Changing a minibinder against a Modestobacter DUF222 protein

The starting design is a 94-residue minibinder that lays its third helix, and part of its second, against the target, a DUF222 domain-containing protein from Modestobacter. All structures here are computed, and each mutation's effect is judged from a predicted score for the interface, not from measurement.

Target sequence: MATLDAPAPNVVAELADDLSGLDVLAAFDALAGGDLHGLTDGGVLDRTALLVAARNRVDAELTRTVRHAAVSQAAERDGLKSMRSWLIGHVRVSAGEADRIVRAGRVLESFPVLAAGFAAGEVTAAQVNVVAEEVGPREVARAEEQGIDL

Starting binder sequence: SKYISKKMFLKMKEFIEEGMEEYIEEKREEDEEFSDEDDADLERSKKTVKKQLDMLEEEYDNGKKVSKAQMSVVMIIPPPRFPIPLDIEDFEDN

Predicted starting complex, target first:
Amino acid sequence: MATLDAPAPNVVAELADDLSGLDVLAAFDALAGGDLHGLTDGGVLDRTALLVAARNRVDAELTRTVRHAAVSQAAERDGLKSMRSWLIGHVRVSAGEADRIVRAGRVLESFPVLAAGFAAGEVTAAQVNVVAEEVGPREVARAEEQGIDL
Amino acid sequence: SKYISKKMFLKMKEFIEEGMEEYIEEKREEDEEFSDEDDADLERSKKTVKKQLDMLEEEYDNGKKVSKAQMSVVMIIPPPRFPIPLDIEDFEDN
């Protein structure tokens, strides 16, 4: 039964994020402990497809998290110039990868269908970056002005 | 997710490719401020869109279908003035 005093939505989101991080690491520990020699050819291919889908969804959540952190200025409160600088300095992401993550997060705000597909694992970070390289703020403003539903 | 039938995908592909050709030709003929750099940028965007459409078309050769989200990649890149967002009535449930 639902409780009468459910926590505020942002508190629930923070707790879920912590638990989700622990669940993800535990899932990878379980995968790493698996014996690949016990898999059939179909099982190995299915595992490959699963891991590709999972990688795409991790990329999407990383991108969404970095965008949120950039907008909320989390890196700046930690003493860094930007989330780009934080990624490079604290988690050893290359400058190029940091740029791609930040750019993707920015462009996805303007294209909710693309963002939803990315989150669902239907498109890759590479495909999002194709859009980000072709479509800058000027092109986004023009699309919004014309009412294009993308 | 919603998926696009091959028939609808091919209609959208033709619409996007022909629309970009028409848009670029219009800009070359009618926009006196259309620079060589603008032209090169649009030609590059046209090549990018064609590459992505060809890659998406391969999904049908592999027995798969293109989702609305995958299609949005090629619908976003062309100049906003031309591609009309389509209501994709041939979605198949999976």

On binder helix 3, I76 sits among the target's nonpolar F111, V131, V135 and L150, while K68, Q70, V73, I77 and P80 rest against target V113, V123, V131, E134 and R142, respectively. On helix 2, Q52 meets target V130, and S45 and T48 hydrogen-bond to target E134. The binder's loop residues S1 and S67 hydrogen-bond to target E122. Each candidate is made from, and compared with, the parent sequence, meaning the best design so far.

What happens when the binder takes T48Y, S72Y and M75F together? The candidate is far inferior by the score and is dropped. T48 loses the small side chain that bonds to target E134, while S72 and M75, which only graze the target, become aromatic. Crowding is plausible, but the candidate has no reliable predicted placement, and no single mutation can be blamed.

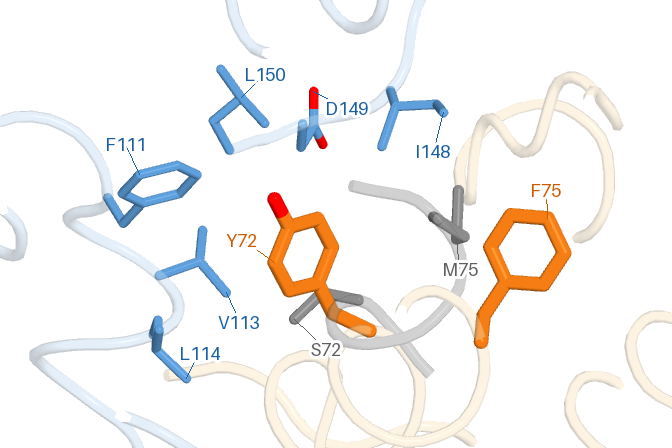
Binder mutations S72Y and M75F, with old side chains in gray, new ones in orange and target residues, including V113, L114 and L150, in blue. These views use one predicted model apiece and draw its polar contacts as dashes; the text goes by what most predictions agree on, which may be fewer bonds.

How do Q52F, Q70R and S72T fare? They are predicted to impair binding severely, so the parent sequence stays. The glutamines that lie against target V130 and V123 give way to a ring and a positive charge, and position 72 gains a branched side chain. The new complex is too uncertain to show which change matters.

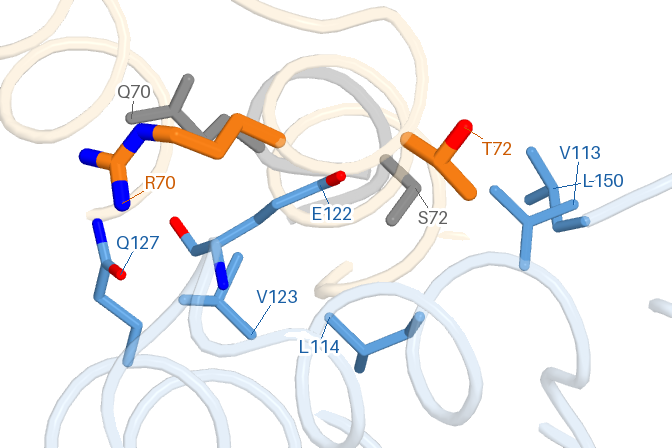
Binder Q70R and S72T, overlaid on the earlier pose, near target V113, L114, E122 and V123.

What does D61E do in helix 2? The score is about level, and the mutation is not kept. Neither acidic side chain makes lasting contact with the target.

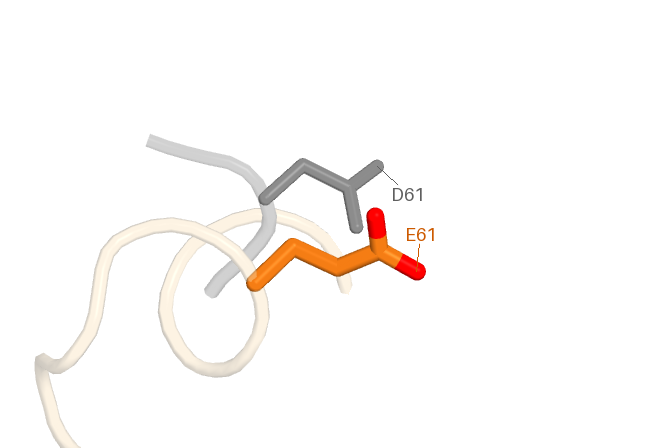
Binder D61E, with no target residue close enough to draw.

What follows from combining A69V, I76W and R81T? The score rates this candidate far inferior, and it is discarded. In the parent sequence, A69 skims the target around L114 and G117, R81 has no steady partner, and I76 occupies the nonpolar patch. Tryptophan may be too large for that patch, though the model cannot place this binder with confidence and the other mutations may contribute.

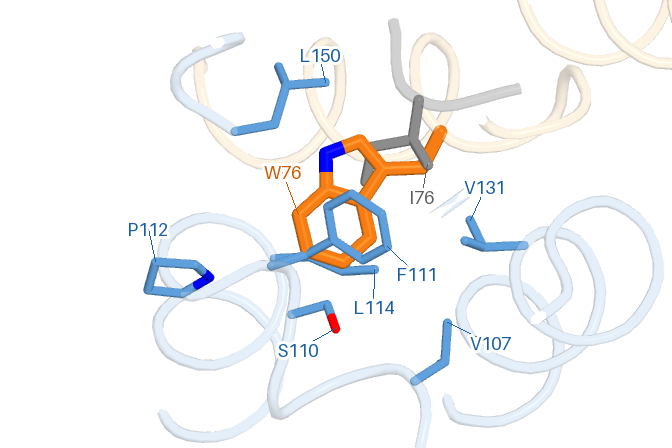
Binder I76W, overlaid on the earlier pose, among target F111, L114, V131 and L150.

How does the design respond to T48L, Q52L and S72M? Predicted binding is greatly impaired, and none is retained. Polar side chains near target E134, V130 and L114 all turn nonpolar, and leucine cannot reproduce T48's hydrogen bond. No dependable structure emerges, so the cause remains open.

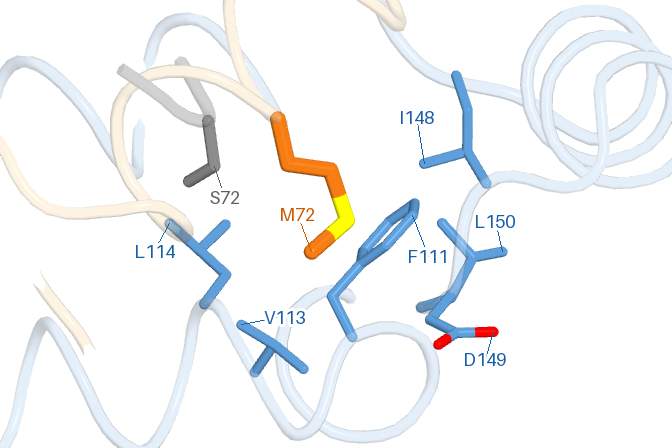
Binder S72M beside target F111, V113, L114 and L150.

What about S1K, S67M and Q70R? This candidate is far inferior by the score, leaving the starting design in place. Positive charges might seem suited to the area around target E122, but the set also replaces both serines that bond to it. The binder's position is too doubtful to tell whether any salt bridge forms instead.

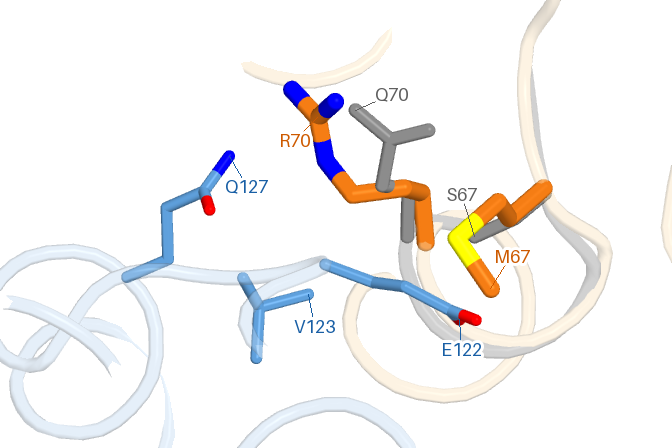
Binder Q70R and S67M, overlaid on the earlier pose, with target E122, V123 and Q127.

What is the effect of D90E, in a binder loop? It is predicted to improve binding and joins the parent sequence. Neither residue at 90 holds a contact with the target. Elsewhere, binder K68 gains a hydrogen bond to the backbone of target L150, binder S72 settles against target D149, and binder T48 stops packing against target E134. Any effect appears indirect, and the contacts do not show how it arises.

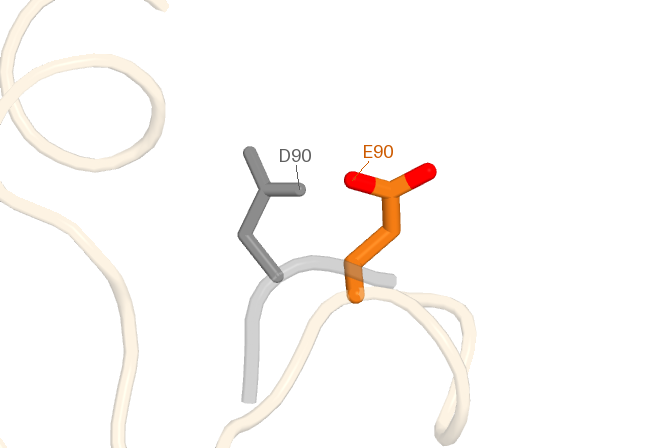
Binder D90E, with the old binder overlaid on the new pose and no target residue near enough to draw.

Where does L56H leave the design? By the score it is far inferior, so leucine stays. L56 brushes target Q127, whereas the more polar histidine has no steady partner. Around target E122, binder K2 and Q70 gain interactions while S1 loses its bond, and binder K68 lets go of target V113 and L150. This mixed exchange does not clearly explain so large a fall.

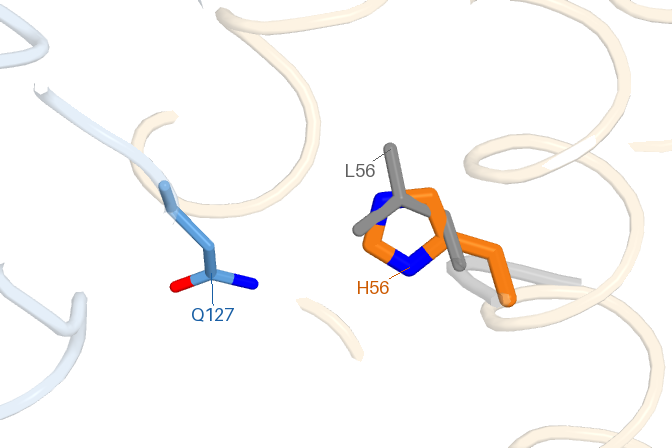
Binder L56H next to target Q127.

What comes of P79Y, P80F and P85E? The candidate is superior by the score, and all three mutations are carried forward. Prolines 79 and 80 only graze the target near R142. In their place, Y79 hydrogen-bonds to target Q146 and leans on I148, while F80 nestles against target F111, V135, E139 and A143. Position 85 has no stable contact before or after.

The binder also shifts. Its K2 forms a salt bridge with target E122, and its I76 and I77 gain packing against target L150 and V130, while its S1 and K68 lose their hold on target E122, V113 and L150. The larger side chains probably cover surface that proline cannot reach, and removing prolines may steady the helix, but the individual mutations' shares are unknown.

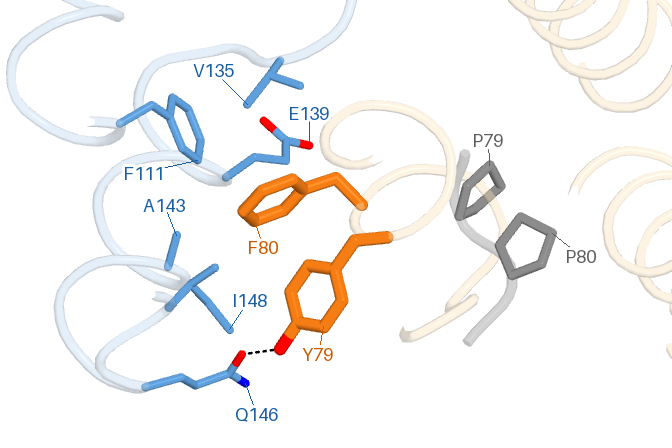
Binder P80F and P79Y, with the old binder overlaid on the new pose, among target F111, V135, E139, A143, Q146 and I148.

How does M75K compare? Predicted binding is essentially unchanged, and methionine remains. Lysine gives up a faint contact with target L150, which seems to count for little.

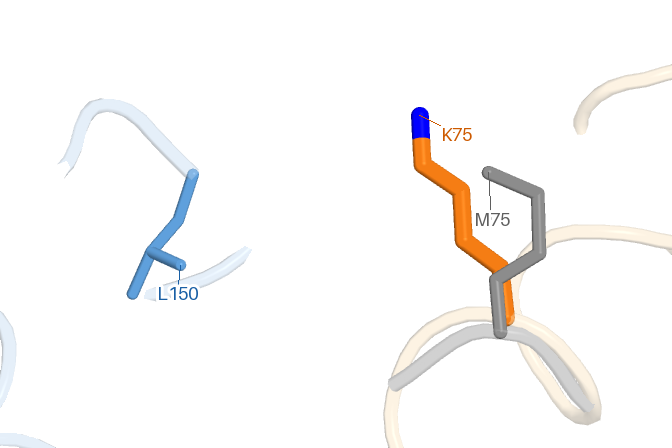
Binder M75K near target L150.

What does the charge reversal K50E bring? The candidate roughly ties with the parent sequence and is set aside. This helix 2 position does not steadily engage the target with either charge.

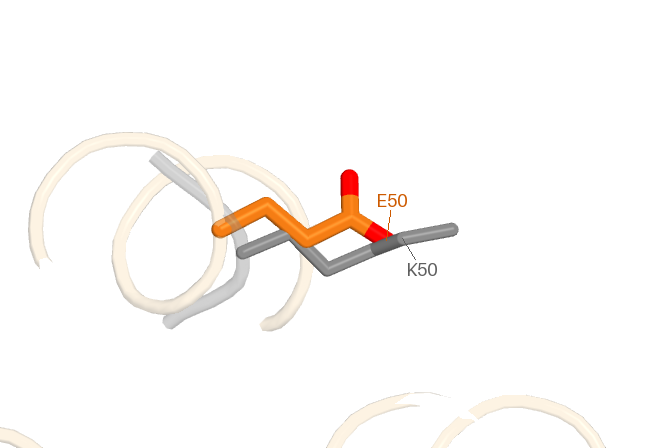
Binder K50E, with no target residue within drawing range.

And N94Q, at the binder's C-terminus? The score hardly moves, so the parent sequence stands. Neither amide finds a regular partner on the target.

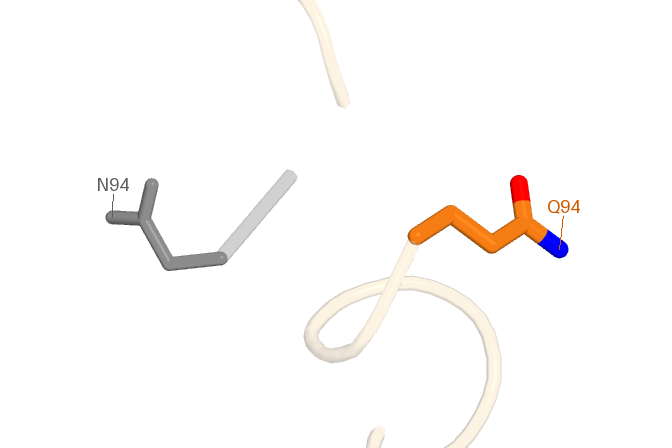
Binder N94Q, with the old binder overlaid on the new pose and no target residue close enough to show.

What results from M75R? It is neither superior nor inferior by the score, and is not adopted. Arginine lies more fully against target L150 than methionine does, and binder S72 gains packing against target L114. Added contacts need not mean stronger predicted binding.

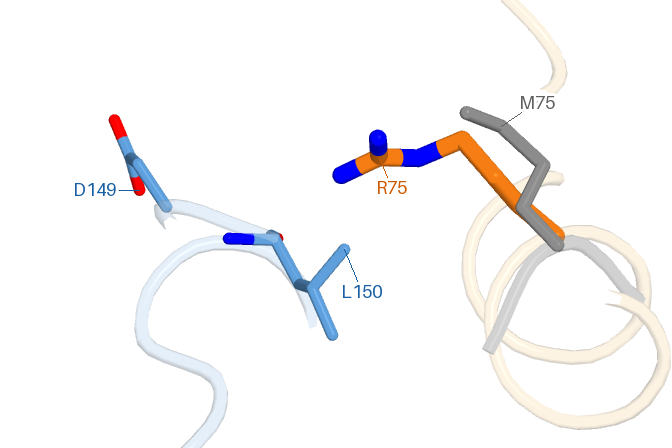
Binder M75R beside target D149 and L150.

How does Q70I perform? It is predicted to impair binding sharply, and glutamine is retained. Q70 rests against both target E122 and V123, but isoleucine keeps only V123, and binder I76 loses its packing against target L150. A neutral, polar side chain may best suit this border between charged and nonpolar surface. That would also fit the Q70R candidates, although they carry other mutations.

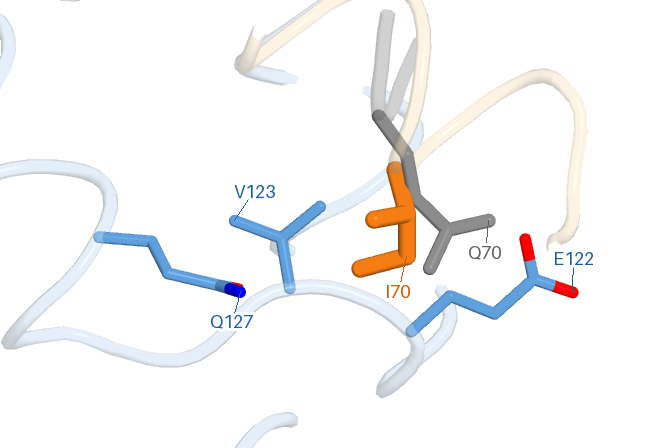
Binder Q70I with target E122, V123 and Q127.

What happens with M75I? The score is about the same, and the parent sequence is kept. Isoleucine loses methionine's light touch on target L150, and binder I76 again stops packing against that residue. Since this costs little here, it is unlikely to explain the Q70I result by itself.

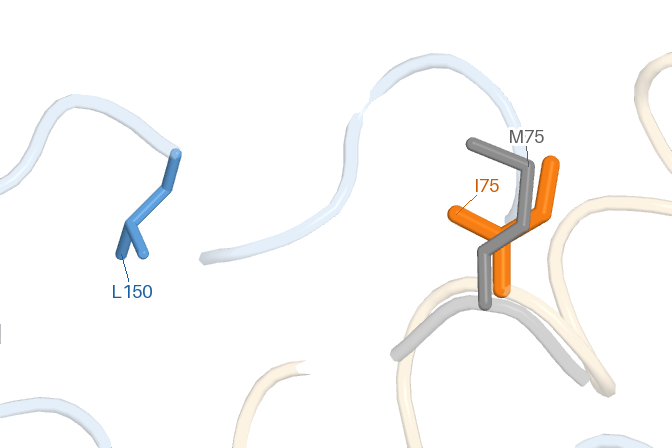
Binder M75I near target L150.

How does F80M turn out? Predicted binding is comparable, and phenylalanine stays. Methionine covers the same target residues and also reaches V140 and L150, while binder V73 and R81 gain packing against target Q127 and E134. The site appears to accept a large nonpolar side chain with or without a ring.

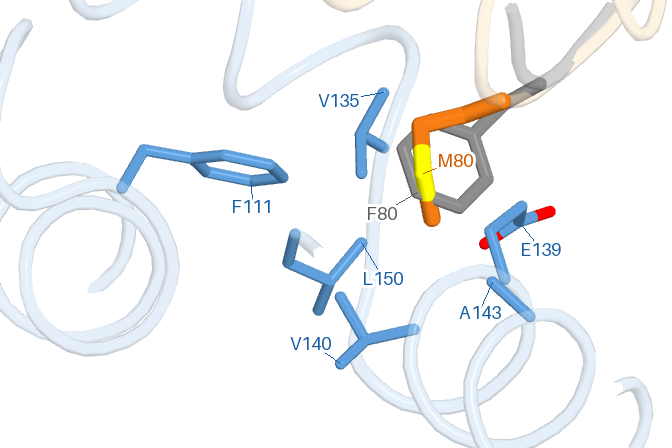
Binder F80M among target F111, V135, E139, V140, A143 and L150.

The best design overall carries D90E, P79Y, P80F and P85E. It is far superior to the start by the score, and its interface is predicted with confidence.

Final binder sequence: SKYISKKMFLKMKEFIEEGMEEYIEEKREEDEEFSDEDDADLERSKKTVKKQLDMLEEEYDNGKKVSKAQMSVVMIIPYFRFPIELDIEEFEDN

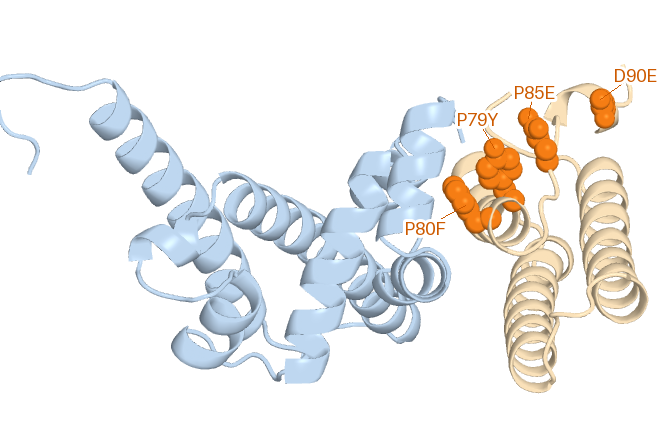
The whole final complex, with the target in pale blue, the binder in pale orange and side chains that differ from the start as orange spheres.

Against this target, the predictions favor a helix with a nonpolar face. Binder V73, I76 and I77 gather around target V131, and a large nonpolar residue at 80, phenylalanine or methionine, extends the coverage over target F111, V135 and A143. Beside it, Y79 offers a ring to target I148 and a hydrogen bond to Q146. Polar residues flank this face: binder K2 and S67 pair with target E122, and binder R44, S45 and R81 with target E134, through salt bridges and hydrogen bonds. Glutamate at binder position 90 is also preferred, for reasons the contacts leave unclear.

The predictions further favor keeping binder Q70 and L56, while position 75 tolerates methionine, lysine, arginine or isoleucine. They argue against isoleucine at 70 and histidine at 56. Less certainly, since these changes appear only in combination, they also discourage adding bulk at 72 or 76 and replacing the polar residues at 48, 52 and 67 with larger, more hydrophobic ones.